# Minibinder design against a DUF1048 domain-containing protein

The target is a DUF1048 domain-containing protein from Micrococcales, an order of actinobacteria; the sequence used here may be one domain of it. DUF marks a domain of unknown function.

Target sequence: MIMWIEKVVGGLGDKKKYREYKQRVRRLPDGYRQTARALERYLMNLGPTGNGKNLIIMLNDLADLLEQSAAAGTPLREVVGTDPADFAEEFMQNHAGGSWIRSERERLGRAIDRAEAEQRP

The site is mostly helical. It offers acidic residues (Asp61, Asp64, Glu67, Glu78, Asp86 and Glu90), a greasy set (Ile57, Leu65, Val79, Val80, Phe87 and Phe91) and small or polar residues around Gln68, Ser69, Ala71, Ala72 and Thr74. Asn94 and His95 lie towards one end, and Arg24 adds a positive charge.

The binder is a 64-residue helical minibinder.

Starting design: MEAERLLRRAVRAVERGDAELARELAREASRIFRENPEERARHPELQELLIEVQLRVIRIHRRR

Backbone model:
């Protein structure tokens, strides 16, 4: 999982934000922490269809939601619903700008930009 | 209160389908509550409103 993060996270600020996210997850109560890790795993397996910069933003929005839910005592099932995979997919689509194609177009553009930078034309 | 104003704006953004604005406003409200847990504790209805907004923002792309 770390190598996918490194591939899609290009800036130092993005790596710092991912580390902060991991600390937030570690501090969650057990049930909420387990839920965060399961959702992150699922979202990472969907990564080829998502925008890399949106992944870090998405994970931090997930941490916000779970932190607020834990503080309020909102049961996990109310948060993720009866179909956690559908919840995760809707969450991903929301952060992809409402279209998988939009997310993939951004990913392609960044990949070419990175390749160009390494060539130093 | 700043969090309440942000959440009211976020609700209006959700109702318009403005996902980007709704997410930004919810993030700011979340930051305020994270940084001010005592203020959060004093306003349980705003805590629940924030969670509702967060969940509704996830579904904006399904509005057709």

Binder helices 2 and 4 make most of the contacts. On helix 2, Arg23 hydrogen-bonds to Asn94, Arg27 pairs with Asp61 and Arg34 with Asp64. On helix 4, Leu55 packs against Leu65 and Val79, Ile58 sits against Phe87, Glu90 and Phe91, and Arg59 pairs with Glu90.

Nothing here has been tested at the bench: the structures and the effects on binding all come from computer models. Each mutant below is compared with the parent, meaning the best design so far.

## I51V and I58V

This mutant carries two mutations on binder helix 4, I51V and I58V. It comes out ahead of the starting design in the prediction and becomes the parent. Ile51 packs on the target's Gln68; Val51 keeps that contact and adds Thr74. Ile58 packs on Phe87, Glu90 and Phe91; Val58 keeps all three, and its backbone gains a hydrogen bond to Asn94. Valine is smaller but still greasy, so it probably suits both spots without giving up the packing. Because the mutations arrive together, neither can be given the credit alone.

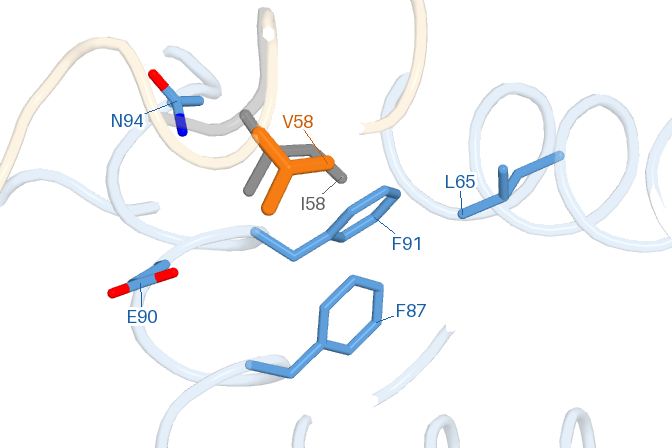
I58V beside target residues Leu65, Phe87, Glu90, Phe91 and Asn94, with the old side chain in gray, the new one in orange and the target's residues in blue. These views use one predicted model apiece and draw its polar contacts as dashes; the description keeps to bonds found in a majority of the models.

## S30K

S30K, on binder helix 2, is expected to reduce affinity by a large margin, so the parent stays as it is. Ser30 is a small residue packed against the target's Asp64. For Lys30 the model gives no placement it can trust, so there are no new contacts to read. A positive charge near Asp64 looks attractive on paper; the likelier problem is size, since lysine is far longer than the serine it replaces.

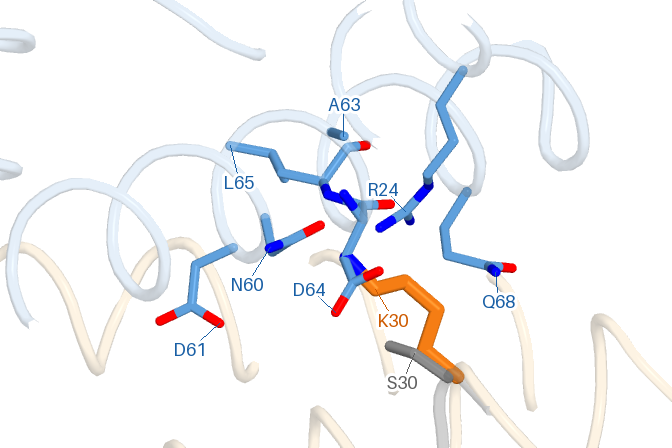
S30K laid onto the earlier design's pose, near target residues Arg24, Asp61, Asp64 and Gln68.

## V51L

V51L returns to the position changed in the first mutant. Computed binding goes down, and Val51 is kept. Val51 touches the target's Gln68 and Thr74. Leu51 holds both and also reaches Ser69, so the mutant loses ground despite a longer contact list. One plausible reading is that the extra bulk fits less comfortably here, but the contacts themselves do not show it.

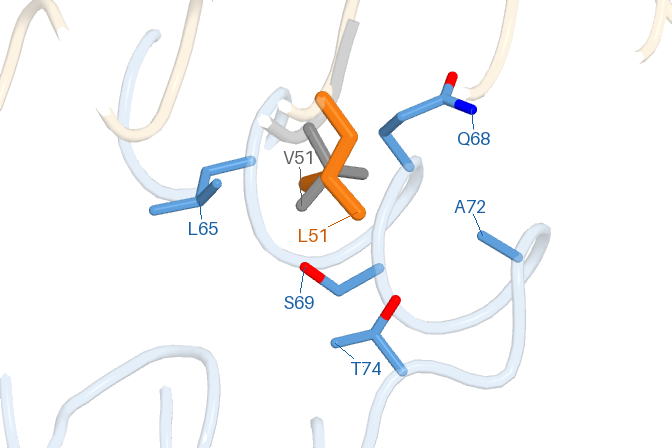
V51L beside target residues Gln68, Ser69, Ala72 and Thr74.

## V51Y

V51Y puts a large aromatic ring at the same place on helix 4. It falls far behind the parent in the prediction and is not carried forward. Val51 packs on Gln68 and Thr74, whereas the model cannot settle on a reliable position for Tyr51. Taken with V51L, this suggests that the position has limited room: leucine costs something, and the much larger tyrosine costs a great deal more.

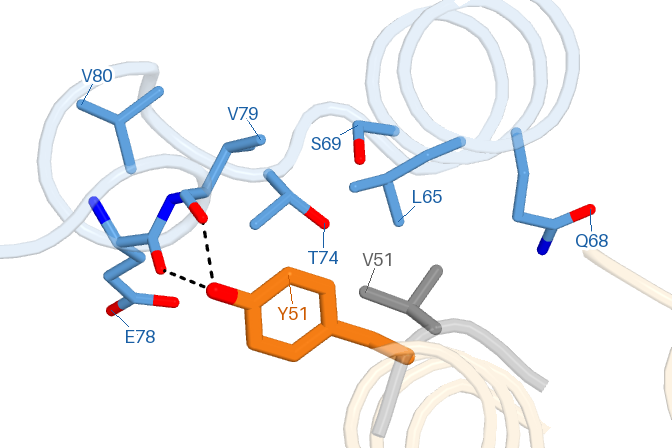
V51Y near target residues Gln68, Ser69, Thr74, Glu78 and Val79.

## R59L

R59L swaps a charged side chain near the end of binder helix 4 for a greasy one. The mutant is expected to reduce affinity strongly, and Arg59 stays. In this parent's model, Arg59 makes only light contact with the target's Glu78, Val79, Glu90 and Asn94. Leu59 keeps just a slight touch on Asn94. The likely loss is the positive charge: arginine can attract the two nearby glutamates, and leucine cannot.

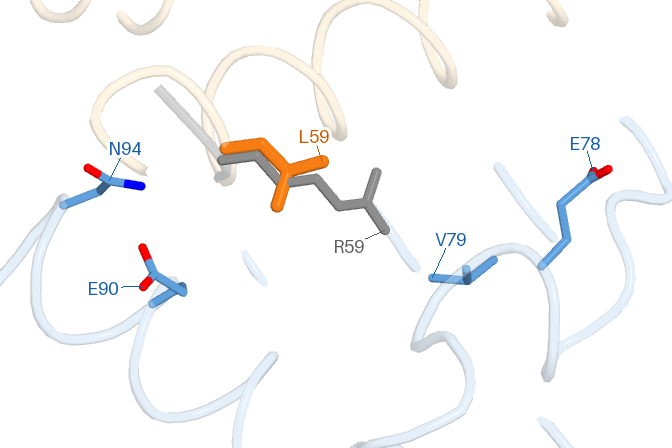
R59L beside target residues Glu78, Val79, Glu90 and Asn94.

## Q47V

Q47V lies near the start of binder helix 4. Computed binding goes up, and the mutant becomes the new parent. Gln47 only grazes the target's Ala71 and Ala72, while Val47 packs properly on Gln68 and Ala72. In exchange, Val51 no longer packs on Thr74. A compact greasy side chain probably suits the small alanines better than a polar one does, and that gain appears to outweigh the lost contact.

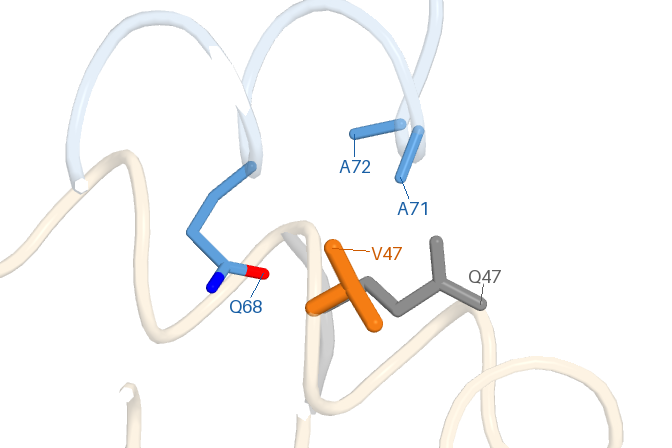
Q47V beside target residues Gln68, Ala71 and Ala72.

## F33L

F33L trims an aromatic residue on binder helix 2. The prediction puts it far behind the parent, so Phe33 remains. Phe33 has only a light contact with the target's Gln68, and Leu33 has no steady contact with the target at all. Elsewhere, binder Arg40 stops packing on Ala71. Losing the broad aromatic ring may matter, but these small changes do not fully explain so large a drop.

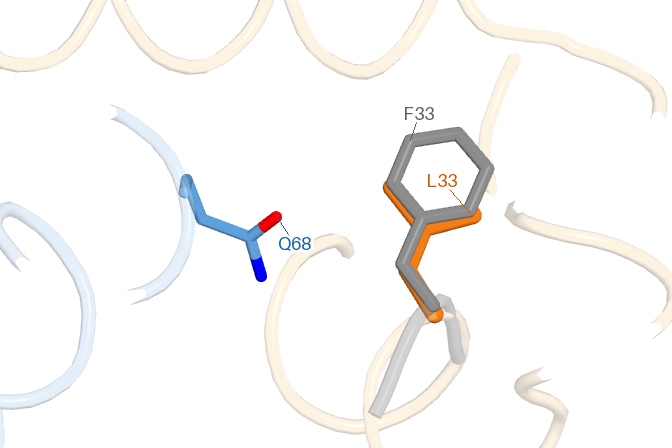
F33L beside target residue Gln68.

## R27Y

R27Y replaces a charged residue in the middle of binder helix 2 with an aromatic one. The mutant is expected to reduce affinity by a wide margin and is dropped. Arg27 forms a salt bridge with the target's Asp61. Tyr27 still packs on Asp61 and adds His95, yet it carries no charge to pair with the aspartate. The loss of that ion pair is the most likely reason, since contact as such is not lacking.

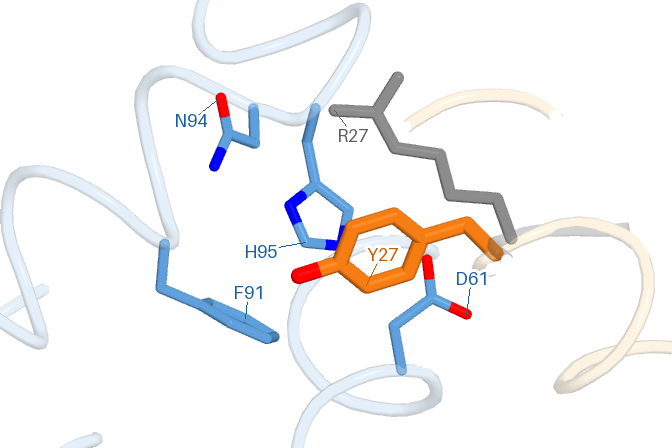
R27Y, with the old binder laid onto the new pose, beside target residues Asp61, Phe91, Asn94 and His95.

## R40Q

R40Q changes a residue on the short binder helix 3. It comes out ahead in the prediction and is carried forward as the new parent. Arg40 packs on the target's Ala71. Gln40 gives that up and forms a hydrogen bond to Gln68 instead, while binder Val47 now packs on Ala71. A neutral polar side chain seems a good match for the neutral, polar Gln68, and Ala71 is still covered, now by a greasy neighbour.

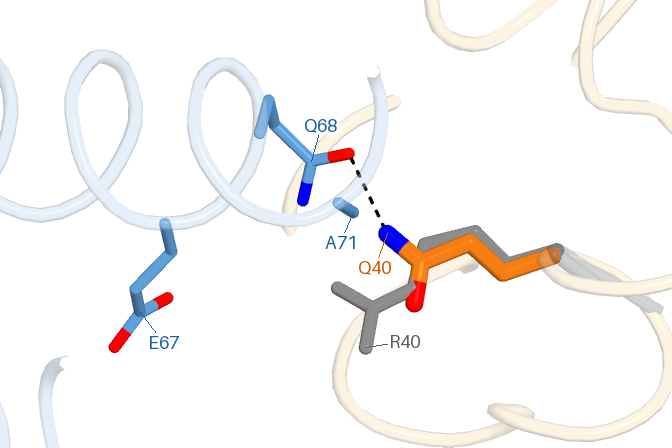
R40Q beside target residues Glu67, Gln68 and Ala71.

## Q40N

Q40N keeps the same amide group at position 40 but shortens the side chain by one carbon. Computed binding goes down sharply, and Gln40 is retained. Gln40 hydrogen-bonds to the target's Gln68; Asn40 merely brushes against it. The chemistry is otherwise alike, so the shorter reach is the probable cause.

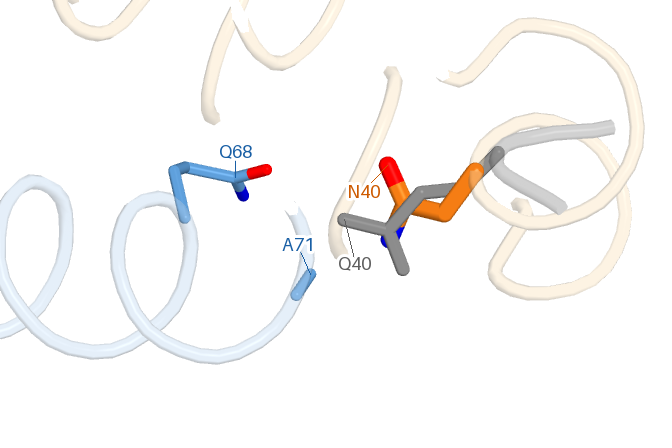
Q40N beside target residues Gln68 and Ala71.

## Q54M

Q54M lies on binder helix 4 and replaces a polar side chain with a greasy one. The mutant is expected to enhance affinity and becomes the parent. Gln54 packs on the target's Leu65 alone, while Met54 packs on Asp64, Leu65 and Gln68. Binder Phe33 also gains packing on Gln68, and Arg27 loses its packing on Asp61. Methionine is long and nonpolar, which probably suits Leu65 better than glutamine does.

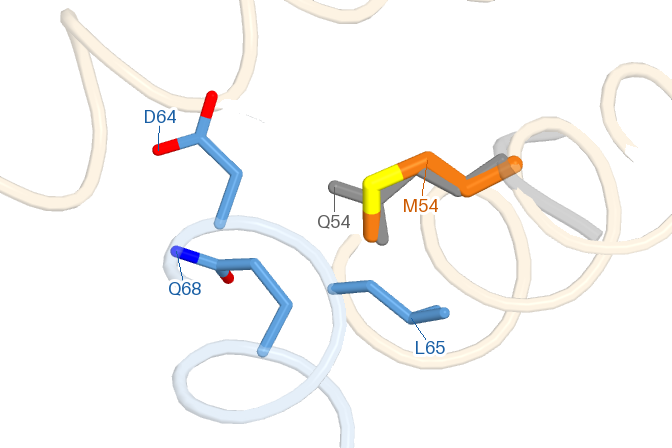
Q54M beside target residues Asp64, Leu65 and Gln68.

## H61N

H61N sits in the loop after binder helix 4. Predicted affinity is about level with the parent's, and the mutation is not kept. His61 only skims the target's Glu90. Asn61 forms a hydrogen bond to Asn94, and binder Arg62 gains salt bridges with Asp86 and Glu90. On paper this is a richer interface, and the contacts do not explain why it brings no predicted benefit.

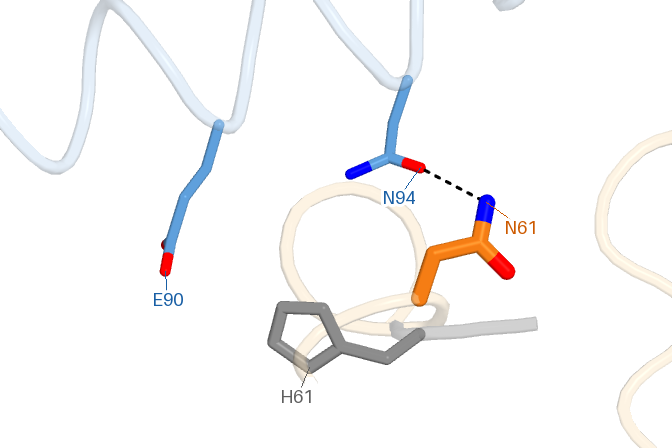
H61N beside target residues Glu90 and Asn94.

## V57I

V57I adds one carbon to a greasy residue on binder helix 4. The prediction hardly moves, and the parent keeps Val57. Both side chains lie lightly against the target's Asn94 and His95. With the same slight contacts before and after, a neutral result is unsurprising.

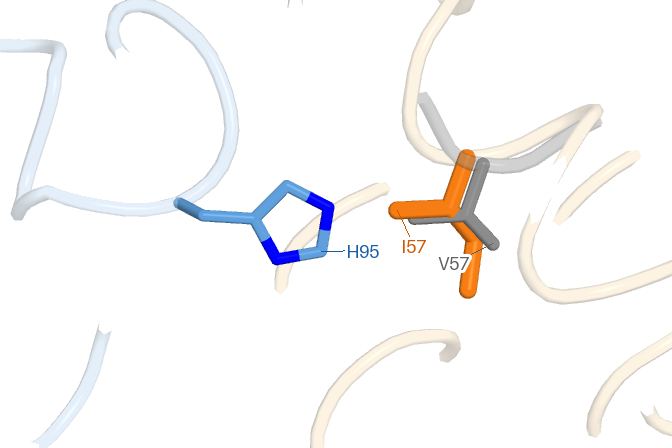
V57I beside target residue His95.

## E48K

E48K reverses a charge near the start of binder helix 4. Computed binding stays about the same, and Glu48 remains. Either side chain just grazes the target's Ala72. Alanine is small and uncharged, so it probably offers little for either charge to work with.

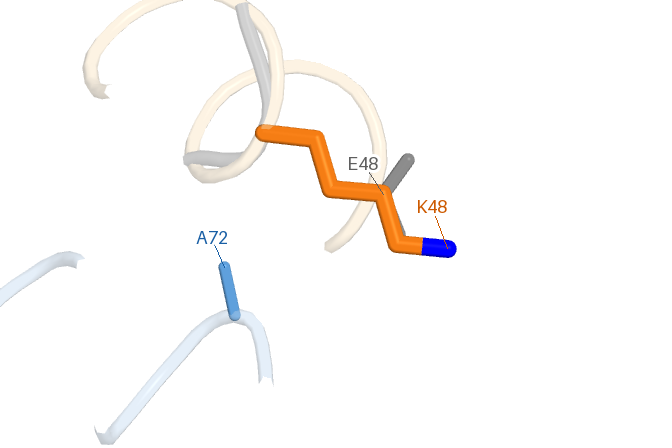
E48K beside target residue Ala72.

## M1S

M1S alters the first residue of the binder, in a loop. It ranks level with the parent in the prediction and is not adopted. Neither Met1 nor Ser1 has a steady contact with the target. The model does show the backbone of Val57 gaining a hydrogen bond to Asn94, but this comes with no predicted improvement.

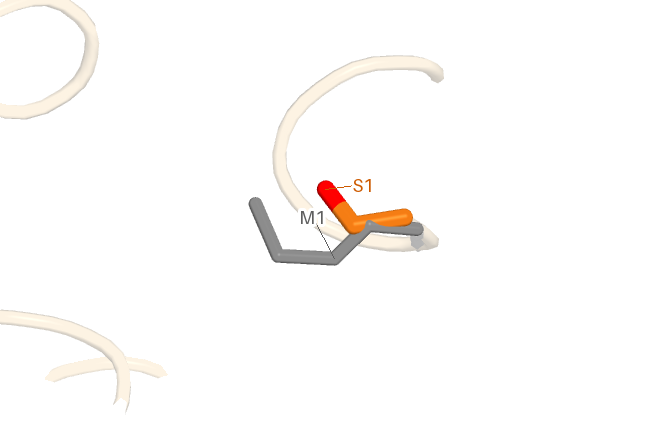
M1S at the start of the binder, where no target residue is close enough to be drawn.

## R59D

R59D turns the positive charge at position 59 into a negative one. The mutant falls far behind in the prediction, and the parent stands. Arg59 now forms salt bridges with the target's Asp86 and Glu90 and packs on Phe87; Asp59 keeps no steady contact. Val57 gains a backbone hydrogen bond to Asn94, and Arg62 pairs with Asp86 and packs on Glu90, but these do not make up the difference. An acid facing acids should be repelled, which fits the result.

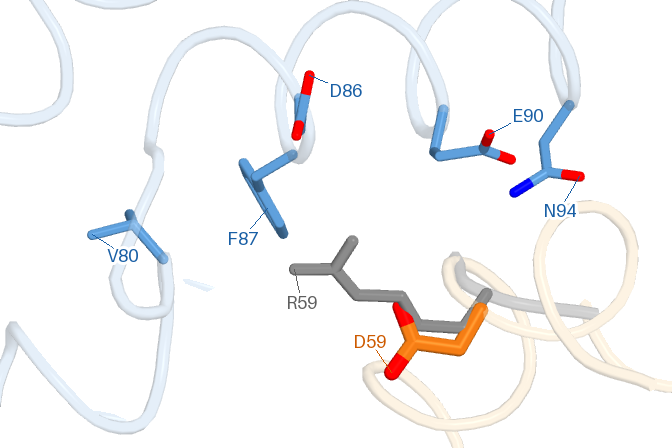
R59D beside target residues Asp86, Phe87, Glu90 and Asn94.

## The final design

The best design overall is the Q54M mutant, which carries I51V, I58V, Q47V, R40Q and Q54M together. Its predicted affinity is far better than that of the starting design, and its interface is modelled with confidence.

Final design: MEAERLLRRAVRAVERGDAELARELAREASRIFRENPEEQARHPELVELLVEVMLRVVRIHRRR

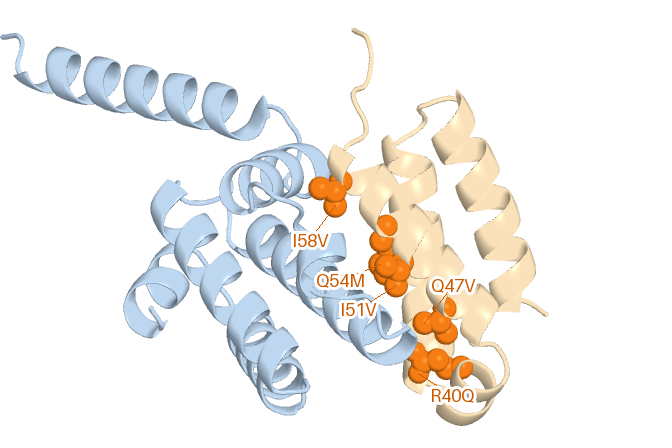
The whole final complex, with the target in pale blue, the binder in pale orange and the side chains that differ from the start as orange spheres.

## What this target wants from a binder

The predictions favor a binder that meets the target's acids with arginine and covers its greasy and small residues with compact or flexible nonpolar side chains.

Arg27 and Arg59 carry the clearest charge lessons. Tyrosine at 27, and leucine or aspartate at 59, are all predicted to cost a great deal. Arg34 also pairs with Asp64 but is never varied, so its importance is untested. Positive charge is no cure-all: lysine at 30 fares badly even with Asp64 nearby, so a small residue is the safer choice there.

Around Gln68 and the alanines, valine at 47 and glutamine at 40 are favored. Position 40 needs glutamine's reach, since asparagine falls well short. Position 33 favors phenylalanine over leucine, though the reason is less clear. At 54, methionine is preferred to glutamine beside Leu65.

Position 51 favors valine over leucine and, more strongly, over tyrosine. Its advantage over the original isoleucine is less certain, because I51V and I58V are only tried together; the same doubt applies to valine at 58.

Positions 1, 48, 57 and 61 appear tolerant of the single mutations tried. New contacts at the edge, such as those seen with H61N, are not by themselves a sign of tighter predicted binding.